How does a small protein hold on to a surface where greasy side chains sit among charges and bare stretches of backbone? Covering nonpolar groups is generally favorable, but every polar group buried along with them gives up water and needs a new partner. That was the problem posed by a Zn-ribbon domain-containing OB-fold protein from an unclassified Arthrobacter. All the structures and binding effects described here were computed, and none was measured.

The target sequence, possibly one domain of the full protein: MNSNAYFREYSARAASGSAVLPRCGHCSTVFMPPRAACPECGAADPGWMPANGAAGTLYSFTVMGEGAQERIIGLAELDAITDGSKFYAQLLCDDTSQLTMGAAVTVGTADLGSGELVPVLTLRGAGND

The starting design, a 71-residue minibinder: QRAFSERELRIPSRVTERITERVRAERRARLKQIFVRSREEGGRIYYVIRLVFEDGSVRERTLTEEELERL

Predicted structure:
């Protein structure tokens, strides 16, 4: 299996409603992105931990596209990640002008119109949606 | 609408992370928002980056994919 096999497994778990984070079975480091070897100790074949509901803060974000086609990729410092890597996923946010670095975010899954659940970030303080 | 691919998530995220780190290291005013828009022209992709700071100042920069990979 090539270098993307771990990203495919991450995506397959999300499609079943289970957002996950890689976790090394040897040293317990939690990291992103999915990959074949632990970034800390080099052990092969990292495992997974549950990530639905995982909390963090928005470190940065990218607005992709324009107008009605705008989509946002959020880059978050998750409390559960232990090696300083950032979690990234589509950020669900209707109004990018309100989006700020340091905002509280939560990991989950959502169907963005394809019929397939994917990992997402949502703003925690936007509880009314 | 389809989900972002691995590359479509990874590359812009890496760019944004590096730019954010650089700006935070170099600038006294805190970064409030960063916008990265991709544009395609002649089969090439480039990125327009707009930085908005808490003091109200705005900076813009345009980078090619090659320039972004070197950050």

The binder laid its first helix across the target's strands, with its N-terminal loop near the target's Arg71 and its first strand beside the target's Phe61 to Val63. Each mutant was made from the best design so far, the incumbent, and compared with it.

R10L, in the first helix, was predicted to be neutral. Leucine rested against the target's Tyr88 just as arginine had, suggesting that this contact did not need a positive charge. The starting design remained the incumbent.

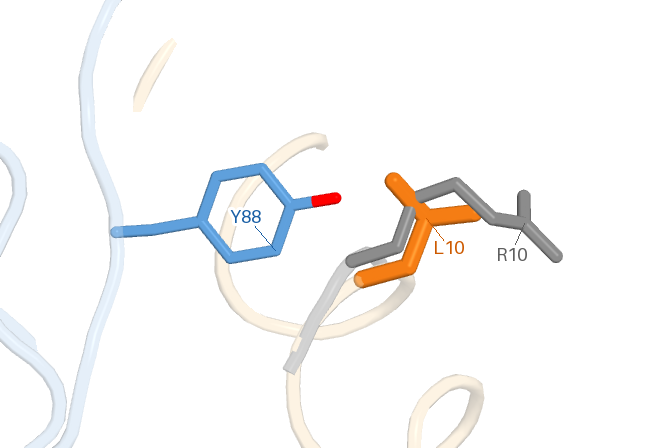
R10L beside the target's Tyr88, with the old side chain in gray, the new one in orange and target residues in blue. The close-ups each come from a single predicted structure, whose polar contacts are dashed; the description keeps to bonds found in a majority of the models.

R50K left computed binding about where it was. Neither side chain made a lasting contact with the target from this position in the binder's second strand, and the swap preserved the charge. It was not kept.

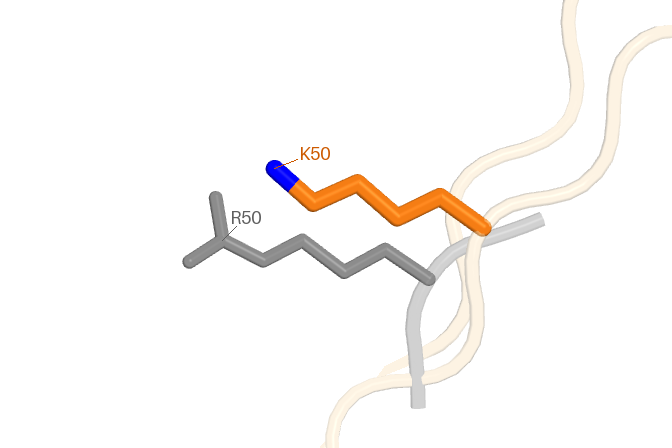
R50K, with no target residue close enough to be drawn.

With L31N, the modelled interaction was also essentially unchanged. Asparagine took over leucine's contact with the target's Met101, so this loop position just before the first strand seemed to tolerate a polar group. Arg, Lys and Asn all carry such groups, but here again nothing was gained, and leucine stayed.

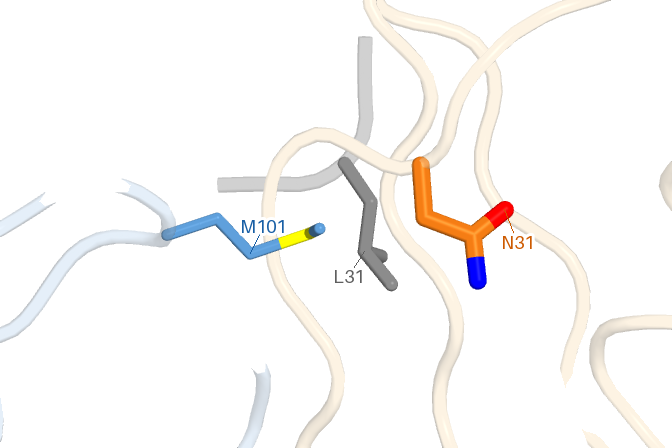
L31N next to the target's Met101.

E6K was predicted to diminish binding. Glu6, early in the binder's helix, had leaned on the target's Phe7, whereas the mutant could not be placed on the target with confidence. The charge reversal may have been unwelcome, but so uncertain a structure offers no firm explanation. Glutamate was retained.

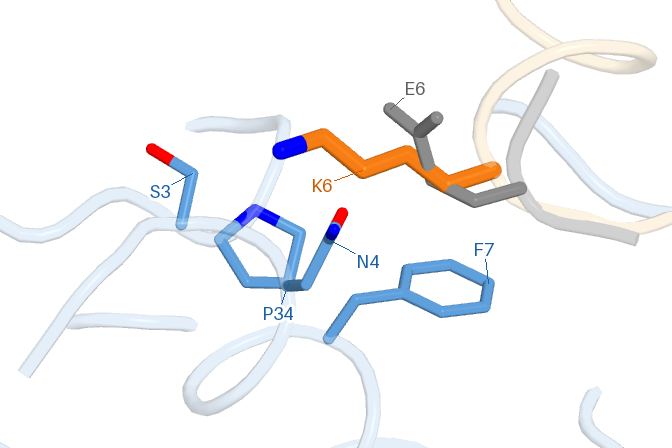
E6K with the target's Ser3, Asn4, Phe7 and Pro34.

Q1N made no appreciable difference to computed binding. The binder's first residue gave up its contact with the target's Arg71 and only grazed Leu112 and Gly113. The tip of the chain apparently contributed little, and the incumbent stood.

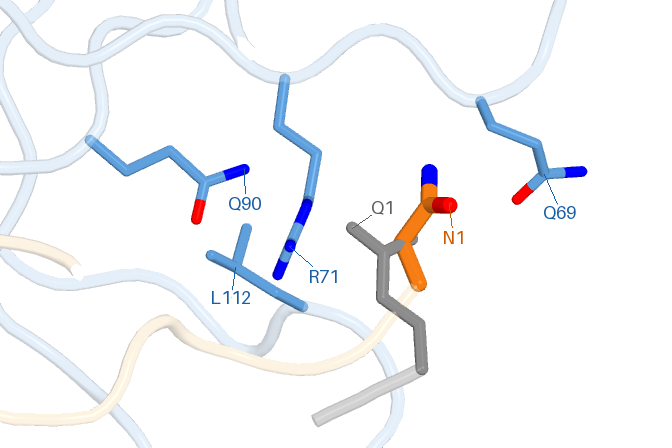
Q1N among the target's Gln69, Arg71, Gln90 and Leu112.

S13A+V36I+R37V was predicted to boost binding greatly. In the helix, Ala13 kept serine's contact with the target's Tyr88 but no longer reached Leu75. In the first strand, Ile36 still lay against the target's Thr62 and now formed a backbone-to-backbone hydrogen bond with Val63. Val37 surrendered arginine's salt bridge to the target's Glu70 and only brushed Thr62 and Val63. Elsewhere, the binder's Phe4 gained a backbone hydrogen bond to Gln90, and its Glu8 a salt bridge to Arg71.

Valine and isoleucine both favor extended backbones, so better strand pairing is a plausible explanation, as is removing a hydroxyl from a nonpolar patch. No single mutation can take the credit. All three were carried forward in the new incumbent.

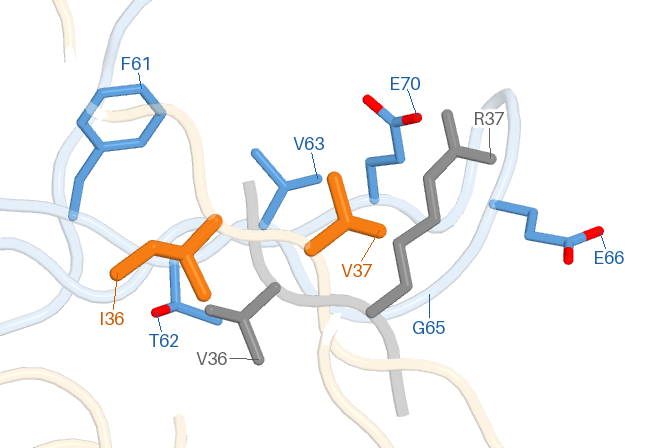
V36I and R37V alongside the target's Phe61, Thr62, Val63, Gly65, Glu66 and Glu70.

The modelled interaction got weaker with Q33S. From the binder's first strand, glutamine had stretched over the target's Phe61 and Leu99 and hydrogen-bonded to the backbone of Thr96 and Leu99. Serine made only glancing contact with Phe61 and Met101. It was probably too short to cover this surface, and it was dropped.

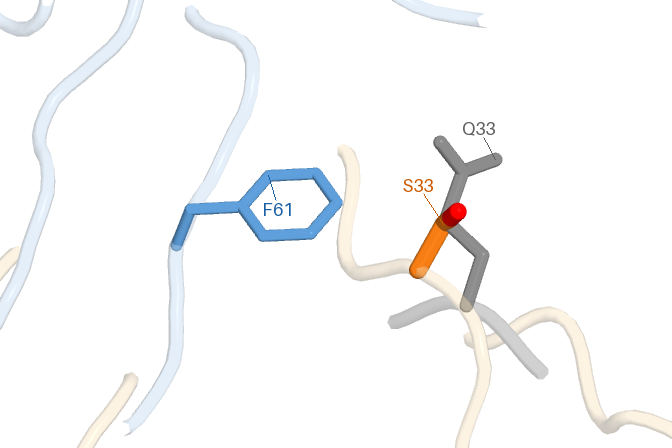
Q33S near the target's Phe61, with the old binder laid onto the new pose.

A13L sent computed binding sharply down. Leucine touched both Leu75 and Tyr88 on the target, where alanine had touched only Tyr88. However, the binder's Thr16 came off Phe61, and the links from Phe4 to Gln90 and from Glu8 to Arg71 disappeared. A bulky side chain here may have wedged the helix out of its seat, costing more than the added contact was worth. Alanine stayed.

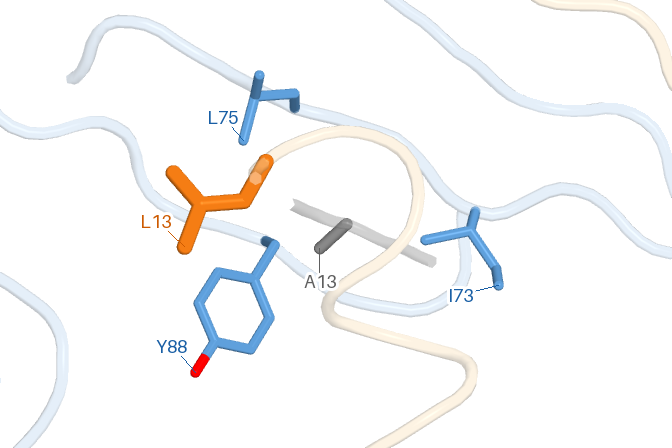
A13L facing the target's Ile73, Leu75 and Tyr88.

Q33M was expected to be a stronger binder. Methionine lost glutamine's hydrogen bonds but remained against the target's Phe61. Next door, the binder's Ile34 gained contact with Thr62 and a backbone-to-backbone hydrogen bond with Val63. Taken with the serine result, this suggests that position 33 needed length more than polarity: a flexible, nonpolar chain could cover the aromatic ring while letting the strands pair. This mutant became the incumbent.

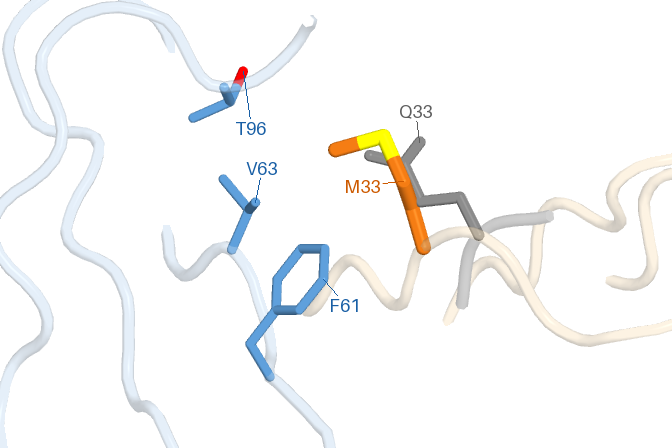
Q33M with the target's Phe61, Val63 and Thr96, the old binder laid onto the new pose.

E8V+L9V+K32R was predicted to be strongly deleterious. In the incumbent, Leu9 had nestled against the target's Ile73, Tyr88 and Ala89, while Glu8 only skimmed Ile73 and Lys32 skimmed Phe61 and Met101. The mutant yielded no reliable bound structure, so its contacts could not be read. Adjacent valines are a poor fit for a helix, and shortening Leu9 could have left a gap, but both ideas are conjecture. None of the mutations was kept.

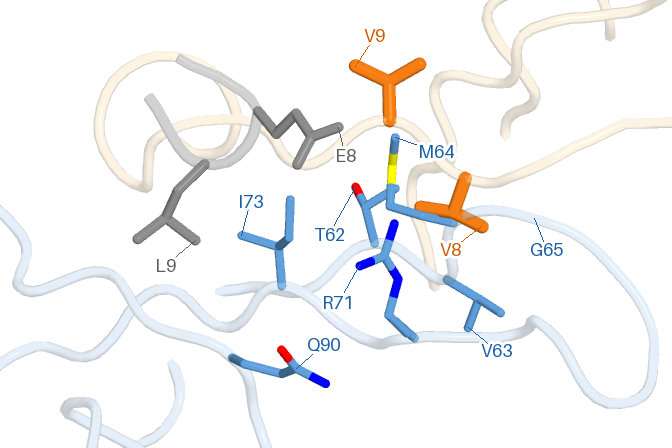
L9V and E8V with the target's Thr62, Val63, Met64, Gly65, Arg71, Ile73 and Gln90, the mutant laid onto the earlier design's pose.

Computed binding fell steeply with T20L. Threonine, farther along the helix, had touched the target's Tyr59 and Ser60 and hydrogen-bonded to the serine. Leucine retained only Tyr59, and one turn away the binder's Thr16 lost its packing against Phe61 and Thr62. The spot appeared to suit a compact hydrogen-bonding residue much better than a larger greasy one, and threonine was retained.

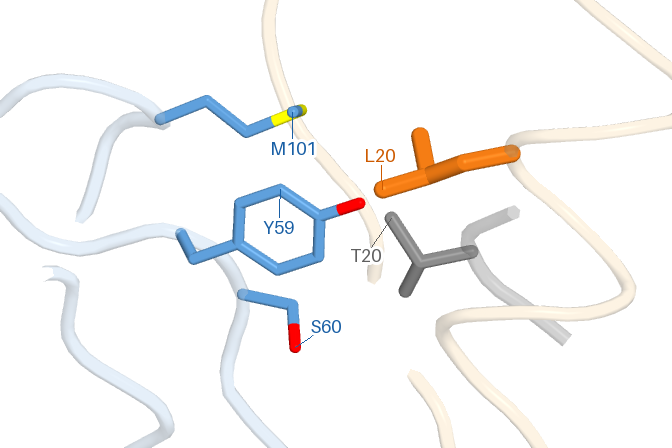
T20L beside the target's Tyr59, Ser60 and Met101.

E6A+P12A+I34A was expected to be a much weaker binder. Ala6 scarcely reached the target's Phe7, though Ala12 preserved proline's contacts with Met64 and Ile73. Ala34 lost both isoleucine's snug fit against Thr62 and its backbone pairing with Val63. Side chains influence the shape of the backbone, so trading a strand-favoring residue for alanine may have loosened the pairing. Its share of the loss could not be separated from the others, and the incumbent held.

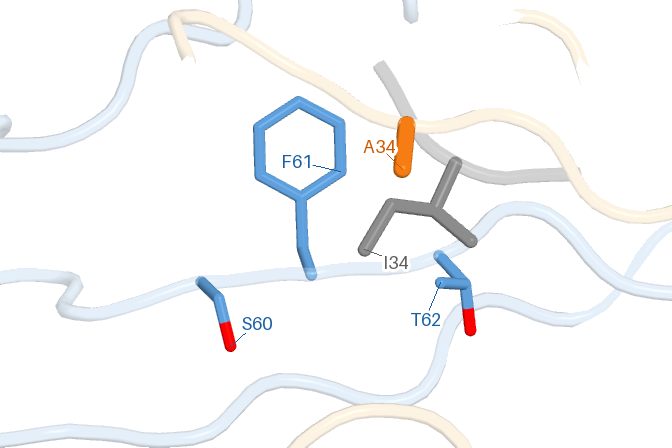
I34A opposite the target's Ser60, Phe61 and Thr62.

R39H was predicted to diminish binding substantially. Arg39, in the binder's first strand, had formed a salt bridge with Glu66 in a target loop. Histidine still hydrogen-bonded to that glutamate, but it is shorter and mostly uncharged at neutral pH. The lost charge pairing is the likely cause, although this modest change in contacts does not fully account for so large an effect. Arginine stayed.

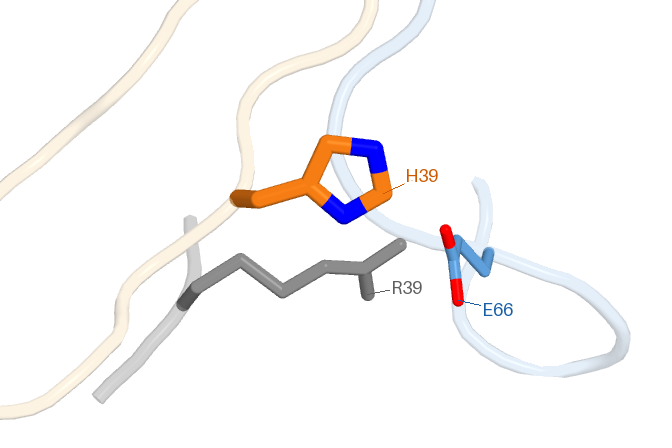
R39H and the target's Glu66.

P12F made the modelled interaction stronger. Phenylalanine met the same target residues as proline, Met64 and Ile73, but offered them a broad aromatic face. It also restored the backbone NH that proline lacks, which may have helped the helix. Nearby, the binder's Phe4 picked up Ile72 and Glu8 regained its salt bridge to Arg71, while Leu9 let go of Ile73. Unlike position 13, position 12 seemed to have room for bulk, and this mutant took over as the incumbent.

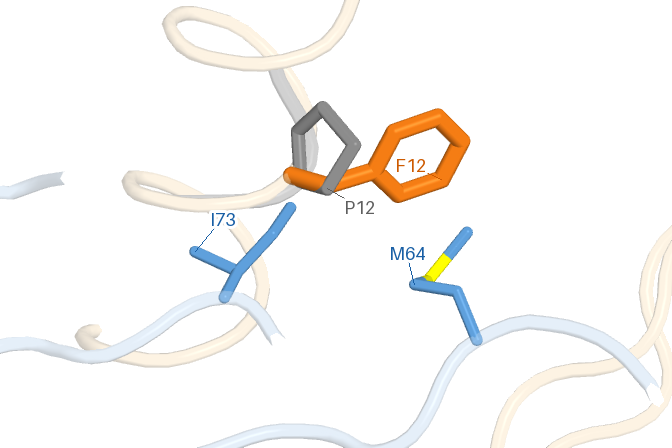
P12F against the target's Met64 and Ile73.

With T16H+E17R+R70K, computed binding went down markedly. In the helix, His16 kept threonine's hydrogen bond to the target's Thr62 and its contact with Leu75, but traded Ser60 and Phe61 for Tyr88. Arg17 lost glutamate's contact with Leu75 and its salt bridge to Lys86. Position 70, in the binder's second helix, had no stable target contact either way. The binder's Thr20 also lost its hydrogen bond to Ser60, so crowding and charge reversal may together have displaced the helix. The mutant was discarded.

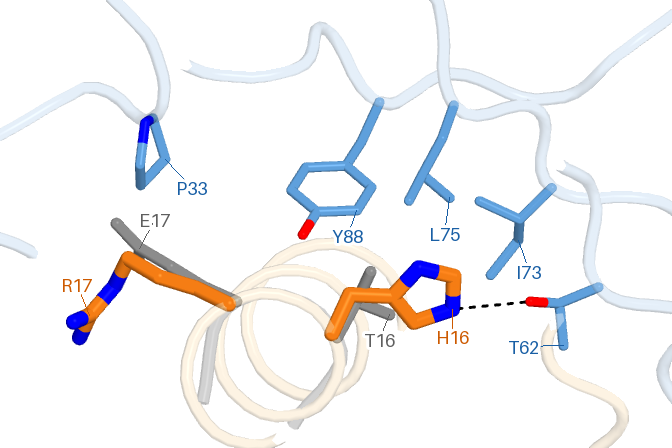
T16H and E17R with the target's Pro33, Thr62, Ile73, Leu75 and Tyr88, the old binder laid onto the new pose.

E6R+E8L+L9S was predicted to be deleterious. Arg6 stayed on the target's Phe7 and added a hydrogen bond to Asn4. Leu8, though, lost the salt bridge to Arg71 and found no steady partner, and Ser9 only grazed Ile73 and Tyr88 where leucine had sat firmly against Tyr88 and Ala89. The binder's Phe12 also slipped off Ile73. Thinner nonpolar packing could explain the decline, but either charge change might have contributed. The incumbent was unchanged.

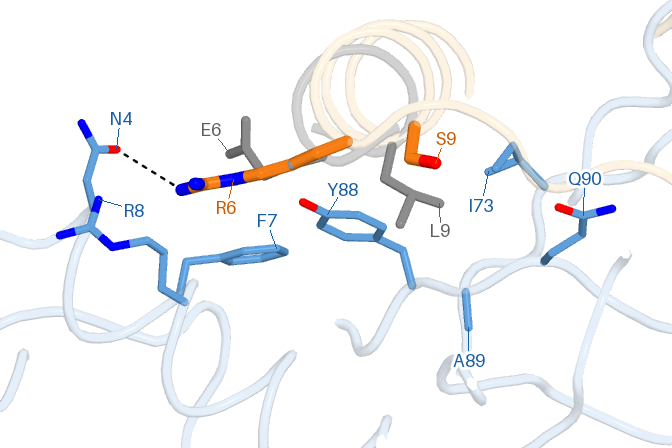
L9S and E6R with the target's Asn4, Phe7, Arg8, Ile73, Tyr88, Ala89 and Gln90.

R2F had little effect on computed binding. It removed a positive charge from the binder's N-terminal loop that had sat close to the target's Arg71, and the new residue made a backbone hydrogen bond to Gln90. Both changes look helpful, and the contacts do not explain why they brought no gain. The mutation was not adopted.

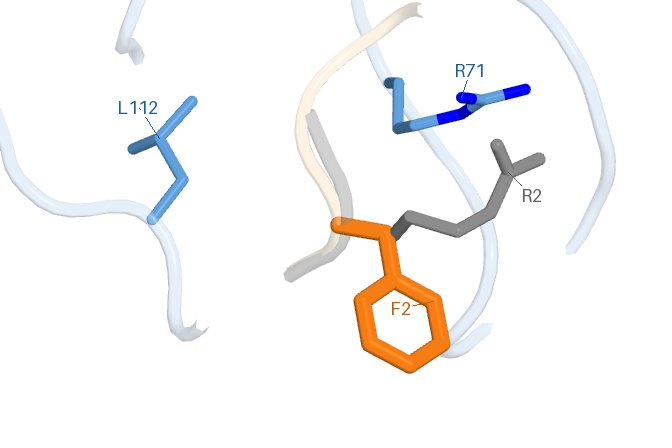
R2F near the target's Arg71 and Leu112.

R7G+L9M+F35Y was predicted to be neutral. The binder's position 7 made no persistent contact before or after. Met9 kept the target's Tyr88 and Ala89 and also reached Ile73 and Gln90, while Tyr35 lay on Val63 as phenylalanine had. Preserving the size and character of the contacting residues seemed to be tolerated, although offsetting effects could not be excluded. The incumbent stayed in place.

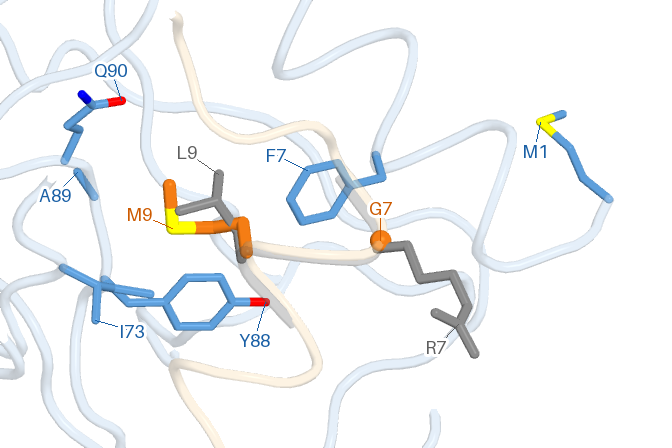
L9M and R7G with the target's Met1, Phe7, Ile73, Tyr88, Ala89 and Gln90.

The best design overall therefore carried P12F+S13A+Q33M+V36I+R37V. It was expected to be a much stronger binder than the starting design, and its interface was modelled with confidence.

Its sequence: QRAFSERELRIFARVTERITERVRAERRARLKMIFIVSREEGGRIYYVIRLVFEDGSVRERTLTEEELERL

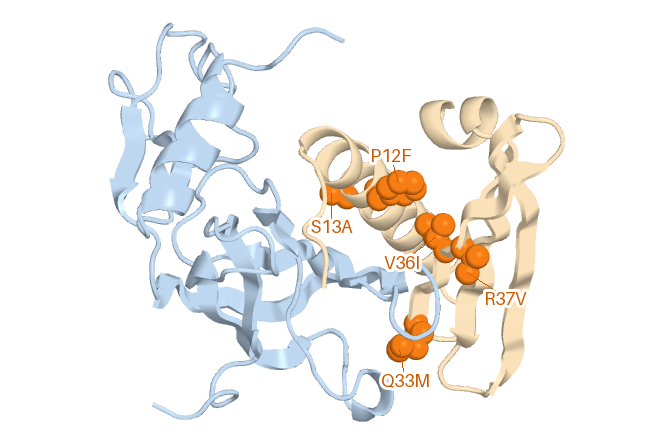
The final complex, with the target in pale blue, the binder in pale orange and the side chains that differ from the start as orange spheres.

For this target, the predictions favor a closely seated helix next to a paired strand. Toward the binder's N terminus they favor nonpolar cover: Phe4 and an aromatic residue at 12 over the target's Met64 and Ile73, and leucine or perhaps methionine at 9 against Tyr88 and Ala89. Position 13 should stay small. Farther along, compact threonines at 16 and 20 supply hydrogen bonds to the target's Thr62 and Ser60.

In the binder's strand, the models favor a long nonpolar side chain at 33 over the target's Phe61. They also favor branched, strand-forming residues at 34, 36 and 37, with the backbones of 34 and 36 pairing along the target's Val63 to Gly65, though these residues were changed only in combinations. Arg39 and Glu6 are worth keeping. The salt bridges from the binder's Glu8 and Glu17 look less decisive, since each vanished in a mutant predicted to bind better, and positions 1, 2, 10, 31 and 50 tolerated the substitutions tried. The changes to avoid are bulk at 13 or 20, a short side chain at 33, loss of the positive charge at 39 and lysine at 6, and, less certainly, shrinking 9 or 34 or enlarging 16.